# Designing a minibinder for Neorickettsia uL5

The target is large ribosomal subunit protein uL5 from Neorickettsia.

Target sequence: MLESEYHKSALARVMKEVGVDSPVKAPRFEKVCLSVGLGGASSDSKLLASAVEDLSLIAGQKAVVTVAKKSISSFKLRKGFPVGCRVTLRKRRMFDFINRLLYMALPDQKDFKGFTMRNFDGHGNMAFGLTEHIVFPEVDFDKTYRIIGMNVVVVTTASTDQLARILLSCYGFPFRD

Starting binder: MISREEARKIARELLEEAREKAKKEGFEKITIGQYILAWLDFAEQMQAAGVDPQEIFEIMAEVREEMEEEEKNQ

Co-folded model of the target and the binder:
């Protein structure tokens, strides 16, 4: 199975680069969080429903509606009102998404030149944004209600950003530095 | 569209709230779970306010670096 061979090769590289003798000691992917924020989500139920549907298609599981945590008076965002949607991927669905991200979505992303250490949170997790969700094949350009951007957070078990970068690089994440 | 200065203020507020919650639970600093949640909350609200997702994480990185530098100088 191609996925099985891919994972074995990447895991071996991670173990070698990190310097551990057991797979359980190597840093691993924990989860991937996908989210979308939507201007007008509280007043345009079609926009919210469409975004939930599109994100659910990309994720392969149902996304949930999220609410604002801060009121932003200049933009009519009120605490507690719908602001977007979010989904968390683990295990097989996570790796299926990572594969589509690396080999289908990122090559189509304009002006993407690779990740840097600034994408990391200081704790072994990486985050970035995609300008248009239509870079994913699950979204039909002709049928989507609106082209929207999306946010991706990759959560790992790595204790440092350096270990996380090793993990991500071994799995094919492109870094420009 | 929200100004970059207002976006940075909101990012700081969210990270400071995460830090305070960590203190109440007995941690000295923001836990990994609290930080990830602040990232997601910030990103969704800024995107709703019209900020390009790619720019959102640049702003968050800048604020994180500033807060880390402030901690070194204390």
């Amino acid at each position: 199975m191609l996925e099985s061979e891919y994972h074995k090769s990447a895991l071996a590289r991670v173990m070698k680069e990190v310097g551990v003798d057991s797979p359980v000691k190597a840093p691993r992917f924990e989860k991937v969080c996908l989210s979308v924020g939507l201007g007008g989500a509280s007043s345009d139920s079609k926009l919210l429903a469409s975004a939930v549907e599109d994100l659910s298609l990309i994720a392969g599981q149902k996304a949930v509606v999220t609410v604002a945590k801060k009121s932003i008076s200049s933009f009519k965002l009120r605490k507690g009102f719908p602001v977007g949607c979010r989904v968390t991927l683990r295990k097989r669905r996570m790796f299926d998404f990572i594969n589509r991200l690396l080999y289908m979505a990122l090559p189509d992303q304009k002006d993407f030149k690779g990740f840097t250490m600034r994408n990391f949170d200081g704790h072994g997790n990486m985050a970035f944004g995609l300008t248009e969700h239509i870079v994913f094949p699950e979204v039909d350009f002709d049928k989507t209600y609106r082209i929207i951007g999306m946010n991706v957070v990759v959560v790992t078990t790595a204790s440092t950003d350096q270990l996380a970068r090793i993990l991500l690089s071994c799995y094919g994440f492109p870094f420009r530095d | 569209m929200i100004s970059r200065e207002e976006a940075r203020k909101i990012a700081r507020e969210l990270l400071e709230e995460a830090r305070e919650k960590a203190k109440k639970e007995g941690f000295e600093k923001i836990t990994i779970g609290q930080y990830i949640l602040a990232w997601l909350d910030f990103a969704e609200q800024m995107q709703a306010a019209g900020v390009d997702p790619q720019e959102i994480f640049e702003i968050m990185a800048e604020v994180r670096e500033e807060m880390e530098e402030e901690e070194k100088n204390q």

All structures and outcomes here are computed, so every statement about binding is a prediction, not a measurement.

## Round 1: E6→I

Binder E6, in helix 1, grazes target I72 and S74. With isoleucine, predicted affinity is about the same, and the starting design stays. I6 makes no lasting contact, suggesting a peripheral position.

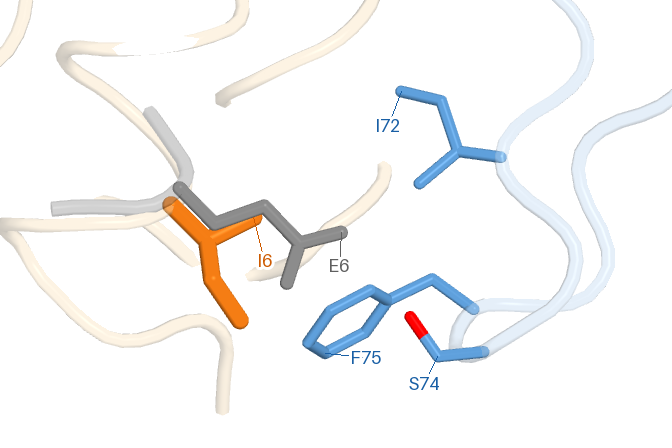
E6→I near target I72, S74 and F75, with the old side chain gray, the new one orange and target residues blue. In every panel, a dashed line is a polar contact in that particular model; only those that persist from model to model count as bonds in the text.

## Round 2: E13→D

Binder E13, also in helix 1, brushes target K70. Shortening it leaves predicted affinity essentially unchanged, and the mutation is dropped. Aspartate keeps both the charge and the faint contact.

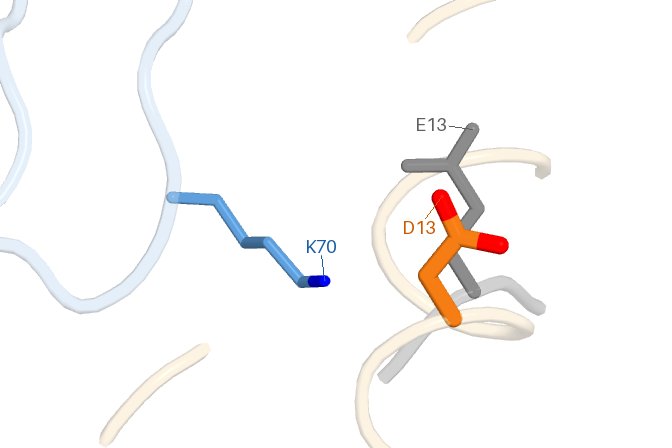
E13→D beside target K70.

## Round 3: D41→E + A43→Y + E44→Q + A49→L

In binder helix 2, D41 forms salt bridges with target K69 and R86, while E44 pairs with R86 and hydrogen-bonds to T66. A43 meets target N151, and A49 meets F75.

Predicted affinity is far lower, and the set is rejected. No reliable bound structure emerges. Lost charge pairing or crowding could be responsible, but the mutations cannot be judged separately.

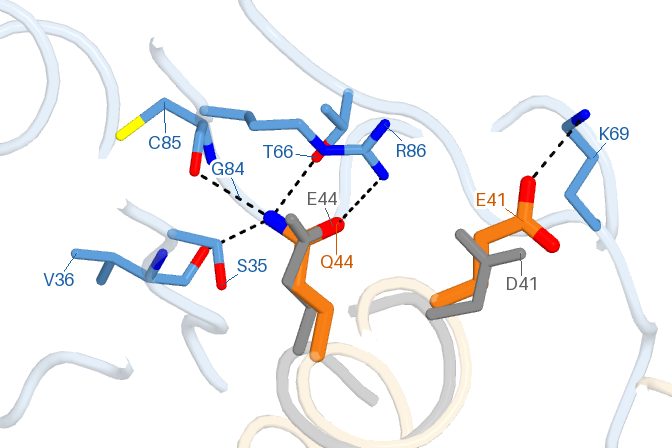
E44→Q and D41→E near target T66, K69 and R86.

## Round 4: I2→M + F57→E

Binder I2, near the N-terminus, rests on target F75. F57, in helix 3, lies against target A127, F128, G129 and N151.

Predicted affinity hardly moves, so neither mutation is kept. M2 still meets F75, while E57 touches F128 and hydrogen-bonds to target N119 and the G129 backbone. Those bonds may offset the lost aromatic packing.

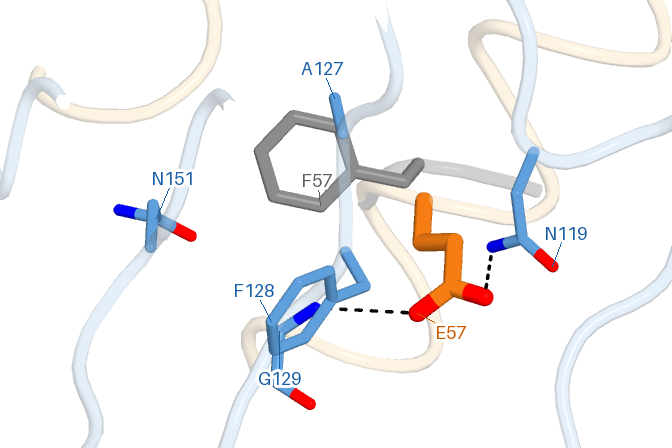
F57→E near target N119, F128 and G129.

## Round 5: M1→E + L40→E + A48→Q + A49→E

Binder M1 skims target F75. In helix 2, L40 contacts target C33, R86 and V153, A48 contacts L38 and L77, and A49 contacts F75.

This set is discarded, with far lower predicted affinity and no trustworthy model of the complex. Polar groups probably suit these largely nonpolar patches poorly, though no single mutation can be blamed.

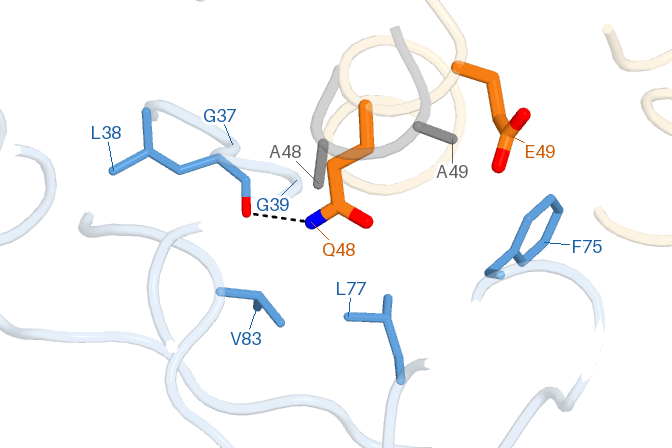
A48→Q and A49→E near target L38, F75 and L77.

## Round 6: A61→F

Binder A61, in helix 3, only just reaches target R118. With phenylalanine, predicted affinity is higher, making this the best design so far.

The ring lies against target F120, D121 and A127, apparently filling space that alanine left empty. Binder R64 gains a salt bridge to D121, although I36, W39 and L40 lose some packing.

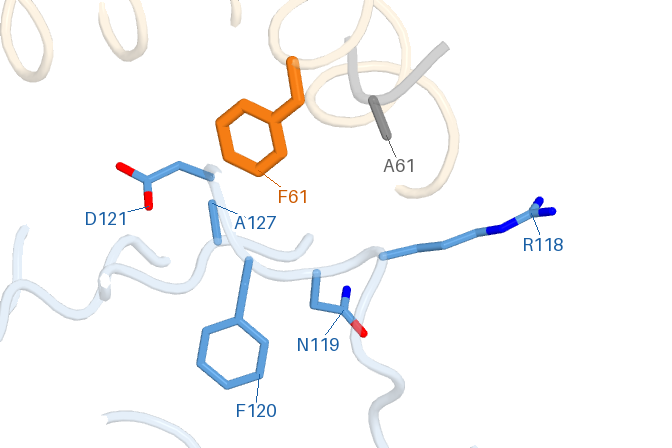
A61→F near target F120, D121 and A127.

## Round 7: E44→Q

Binder E44 touches target S35, hydrogen-bonds to T66 and forms a salt bridge with R86. Predicted affinity is lower with the neutral amide, so glutamate stays.

Q44 keeps the T66 bond and adds hydrogen bonds to the backbone of target V36 and C85, but loses the salt bridge. Since the side chains are similar in size, charge is the likely difference.

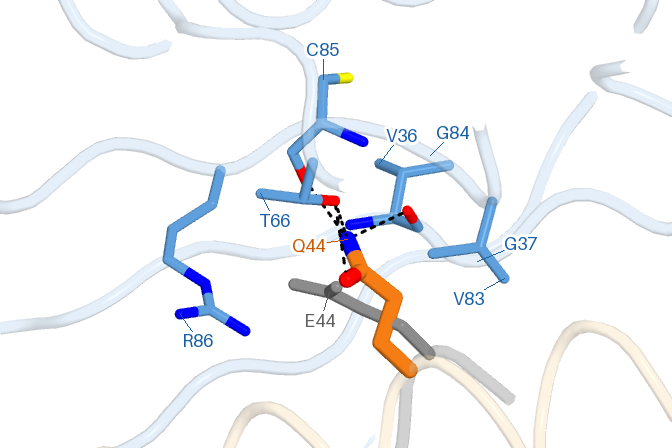
E44→Q among target V36, T66, C85 and R86.

## Round 8: A43→S + A49→V

These helix 2 alanines of the binder contact target N151 and F75, respectively. The pair gives higher predicted affinity and joins F61 in the best design so far.

S43 touches N151 only lightly, V49 retains F75, and binder Y35 gains a hydrogen bond to target D121. Valine may cover the aromatic ring better, but neither mutation is tested alone.

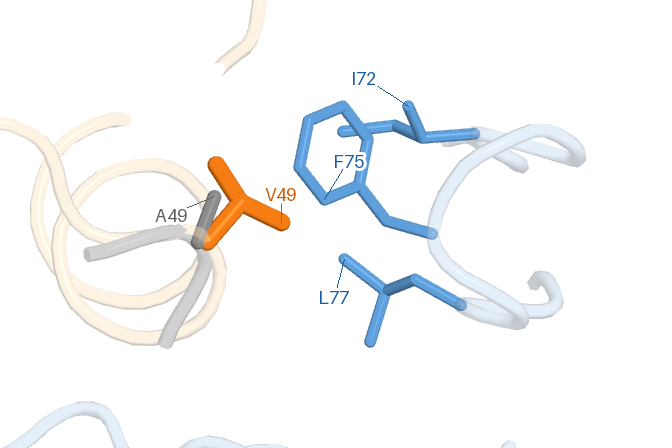
A49→V near target I72, F75 and L77.

## Round 9: L40→R + R64→K

Binder L40 lies against target C33 and R86. R64, in helix 3, pairs with target D121 and touches H123. Predicted affinity is far lower, and both mutations are dropped.

R40 keeps leucine's neighbors but brings a positive charge close to R86. K64 trades the salt bridge for hydrogen bonds to H123 and the D121 backbone. Repulsion and weaker charge pairing could both contribute.

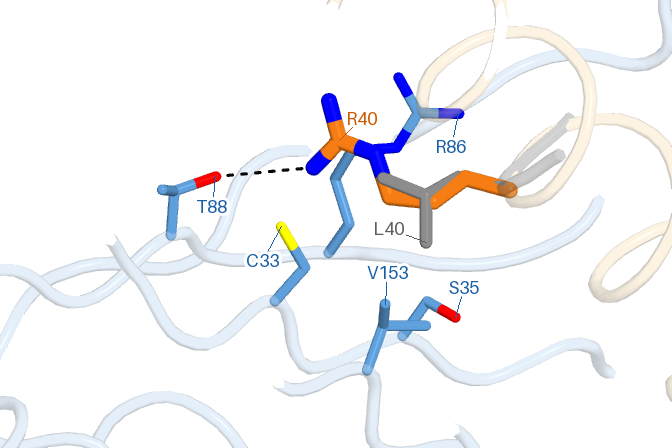
L40→R near target C33 and R86.

## Round 10: Q45→M

Binder Q45, in helix 2, contacts target A68 and L77 and hydrogen-bonds to the backbone of K69 and K70. Methionine leaves predicted affinity level and is not adopted here. It nestles against the same residues, so nonpolar contact seems to compensate for the lost hydrogen bonds.

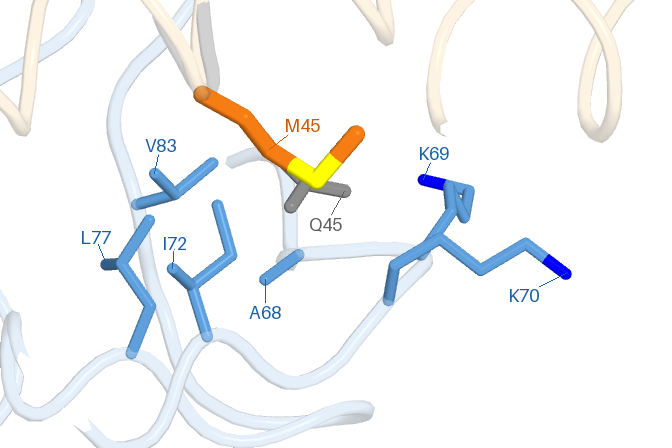
Q45→M among target A68, K69, K70 and L77.

## Round 11: L40→F + E44→W + A48→I + V49→I

Along binder helix 2, L40 meets target C33 and R86, E44 bonds to T66 and R86, A48 touches L38, and V49 touches F75.

The result is far lower predicted affinity, and the set is abandoned. No dependable binding mode is found. Every side chain grows and the charge at 44 disappears, so crowding and a lost salt bridge are both plausible causes.

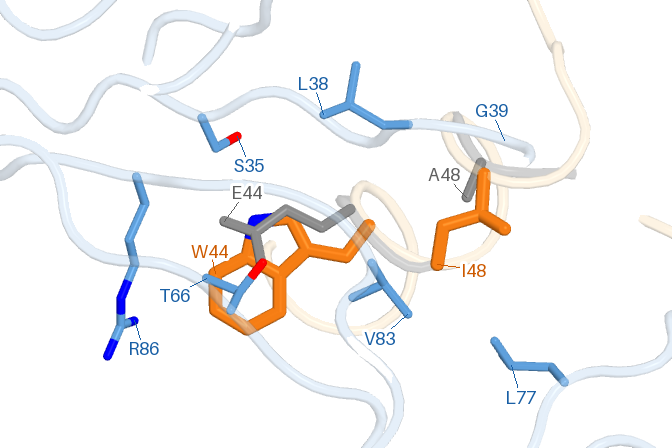
E44→W and A48→I near target L38, T66, L77 and R86.

## Round 12: I10→A

Binder I10, in helix 1, leans on target K70 and I72. Predicted affinity is far lower with alanine, so isoleucine remains.

A10 has no stable target contact, and the bond between binder Y35 and target D121 also disappears. Isoleucine's bulk may both grip the target loop and help position the binder.

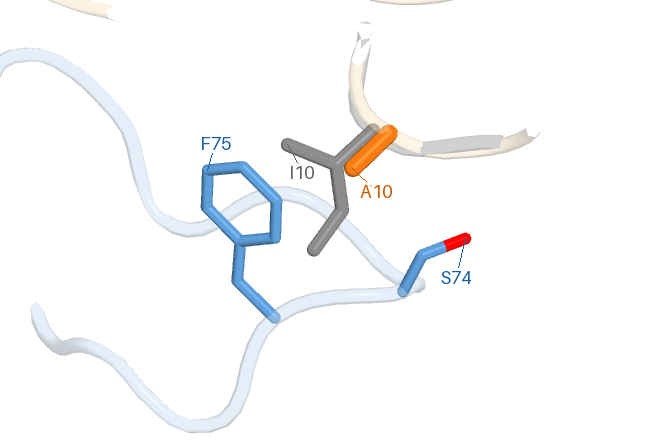
I10→A near target S74 and F75, with the old binder overlaid on the new pose.

## Round 13: G33→K + L37→E + Q45→M + P53→S

In binder helix 2, G33 has no persistent target contact, L37 grazes target R86, and Q45 engages A68, K69, K70 and L77. P53, in helix 3, touches target G129.

Predicted affinity is higher, and all four mutations enter the best design so far. S53 hydrogen-bonds to target N151, binder E44 gains a hydrogen bond to target S35, and M45 sits as in round 10. K33 and E37 add no contacts, though they could stabilize their helix by pairing one turn apart. Methionine alone made no clear difference, so the gain probably involves the other mutations.

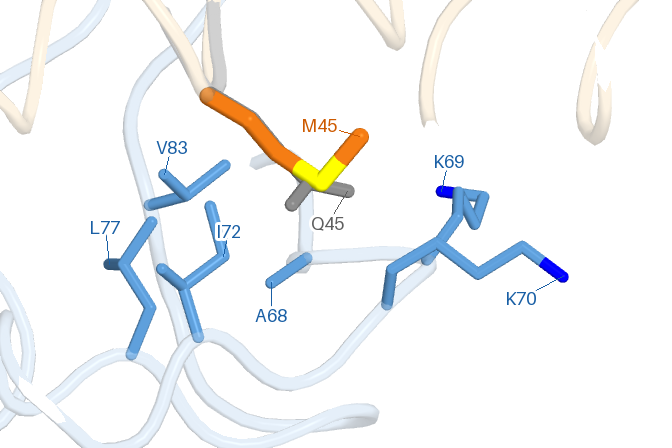
Q45→M beside target A68, K69, K70 and L77.

## Round 14: M45→L + E68→S

Binder M45 spans target A68, K69, K70 and L77, while E68, in helix 3, hydrogen-bonds to target H123. Predicted affinity is comparable, and neither mutation is retained.

L45 shifts to target K70 and I72, and S68 only brushes H123. Both positions appear to allow some variation.

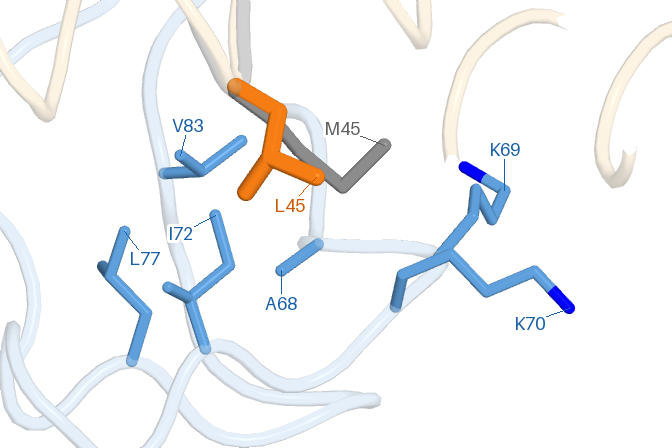
M45→L near target K70, I72 and L77.

## Round 15: L40→D

Binder L40 sits against target C33 and R86. Aspartate gives lower predicted affinity and is rejected.

D40 touches R86 without forming a salt bridge and loses C33. The hydrogen bonds from binder S43 to target N151 and from binder E44 to target S35 also vanish. Leucine's nonpolar shape probably matters more here than an opposite charge near R86.

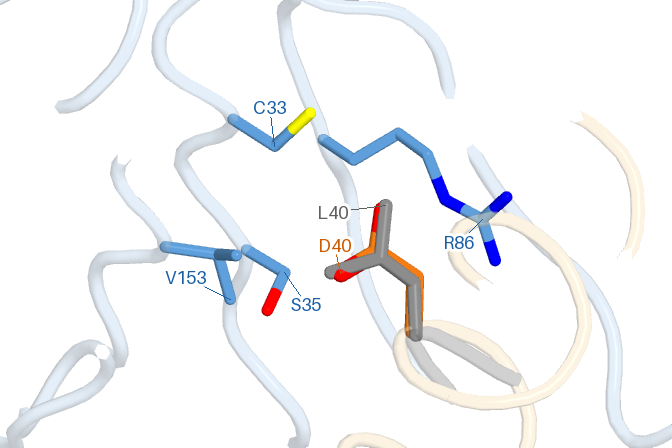
L40→D near target C33, S35 and R86.

## Round 16: M1→F

Binder M1 makes glancing contact with target F75. Predicted affinity is effectively unchanged, so methionine stays. Phenylalanine touches F75 just as lightly, perhaps because the chain end is flexible.

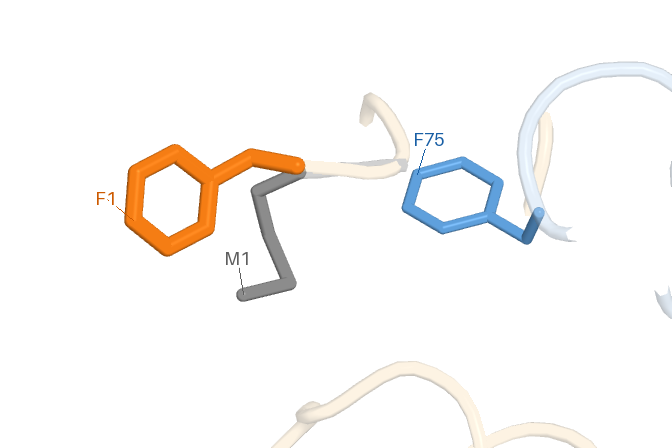
M1→F beside target F75.

## What the predictions favor

The best design overall comes from round 13 and carries G33→K + L37→E + A43→S + Q45→M + A49→V + P53→S + A61→F. Its predicted affinity is far higher than the starting binder's, and its interface is modeled with confidence.

Final binder: MISREEARKIARELLEEAREKAKKEGFEKITIKQYIEAWLDFSEMMQAVGVDSQEIFEIMFEVREEMEEEEKNQ

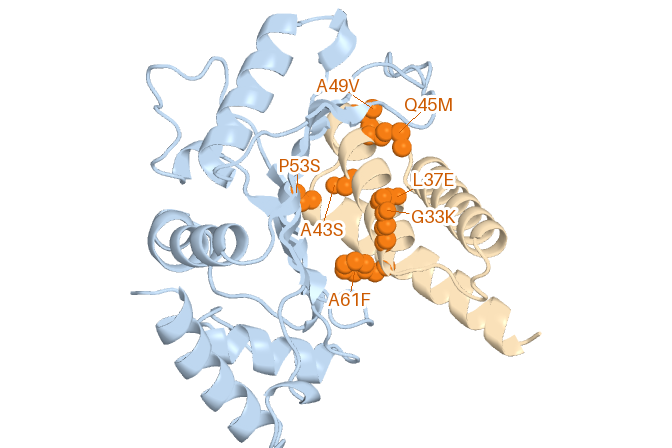
The final complex, with the target pale blue, the binder pale orange and side chains that differ from the start as orange spheres.

Single mutations give the clearest guidance. The predictions favor binder isoleucine at 10 against target I72, leucine at 40 against C33 and R86, glutamate at 44 paired with R86, and phenylalanine at 61 against F120 and D121.

Other preferences rest on combined mutations or modeled contacts. These include an acid at binder 41 for target K69 and R86, serines at 43 and 53 for N151, and compact nonpolar residues at 48 and 49 for L38, L77 and F75. Untested binder Y35, W39 and Q47 also sit in the interface, while positions 1, 6, 13 and 45 tolerate the substitutions tried.

The predictions argue against trimming binder I10 to alanine, neutralizing E44, placing a charge at 40, or loading the contact face of helix 2 with several bulky or polar replacements at once.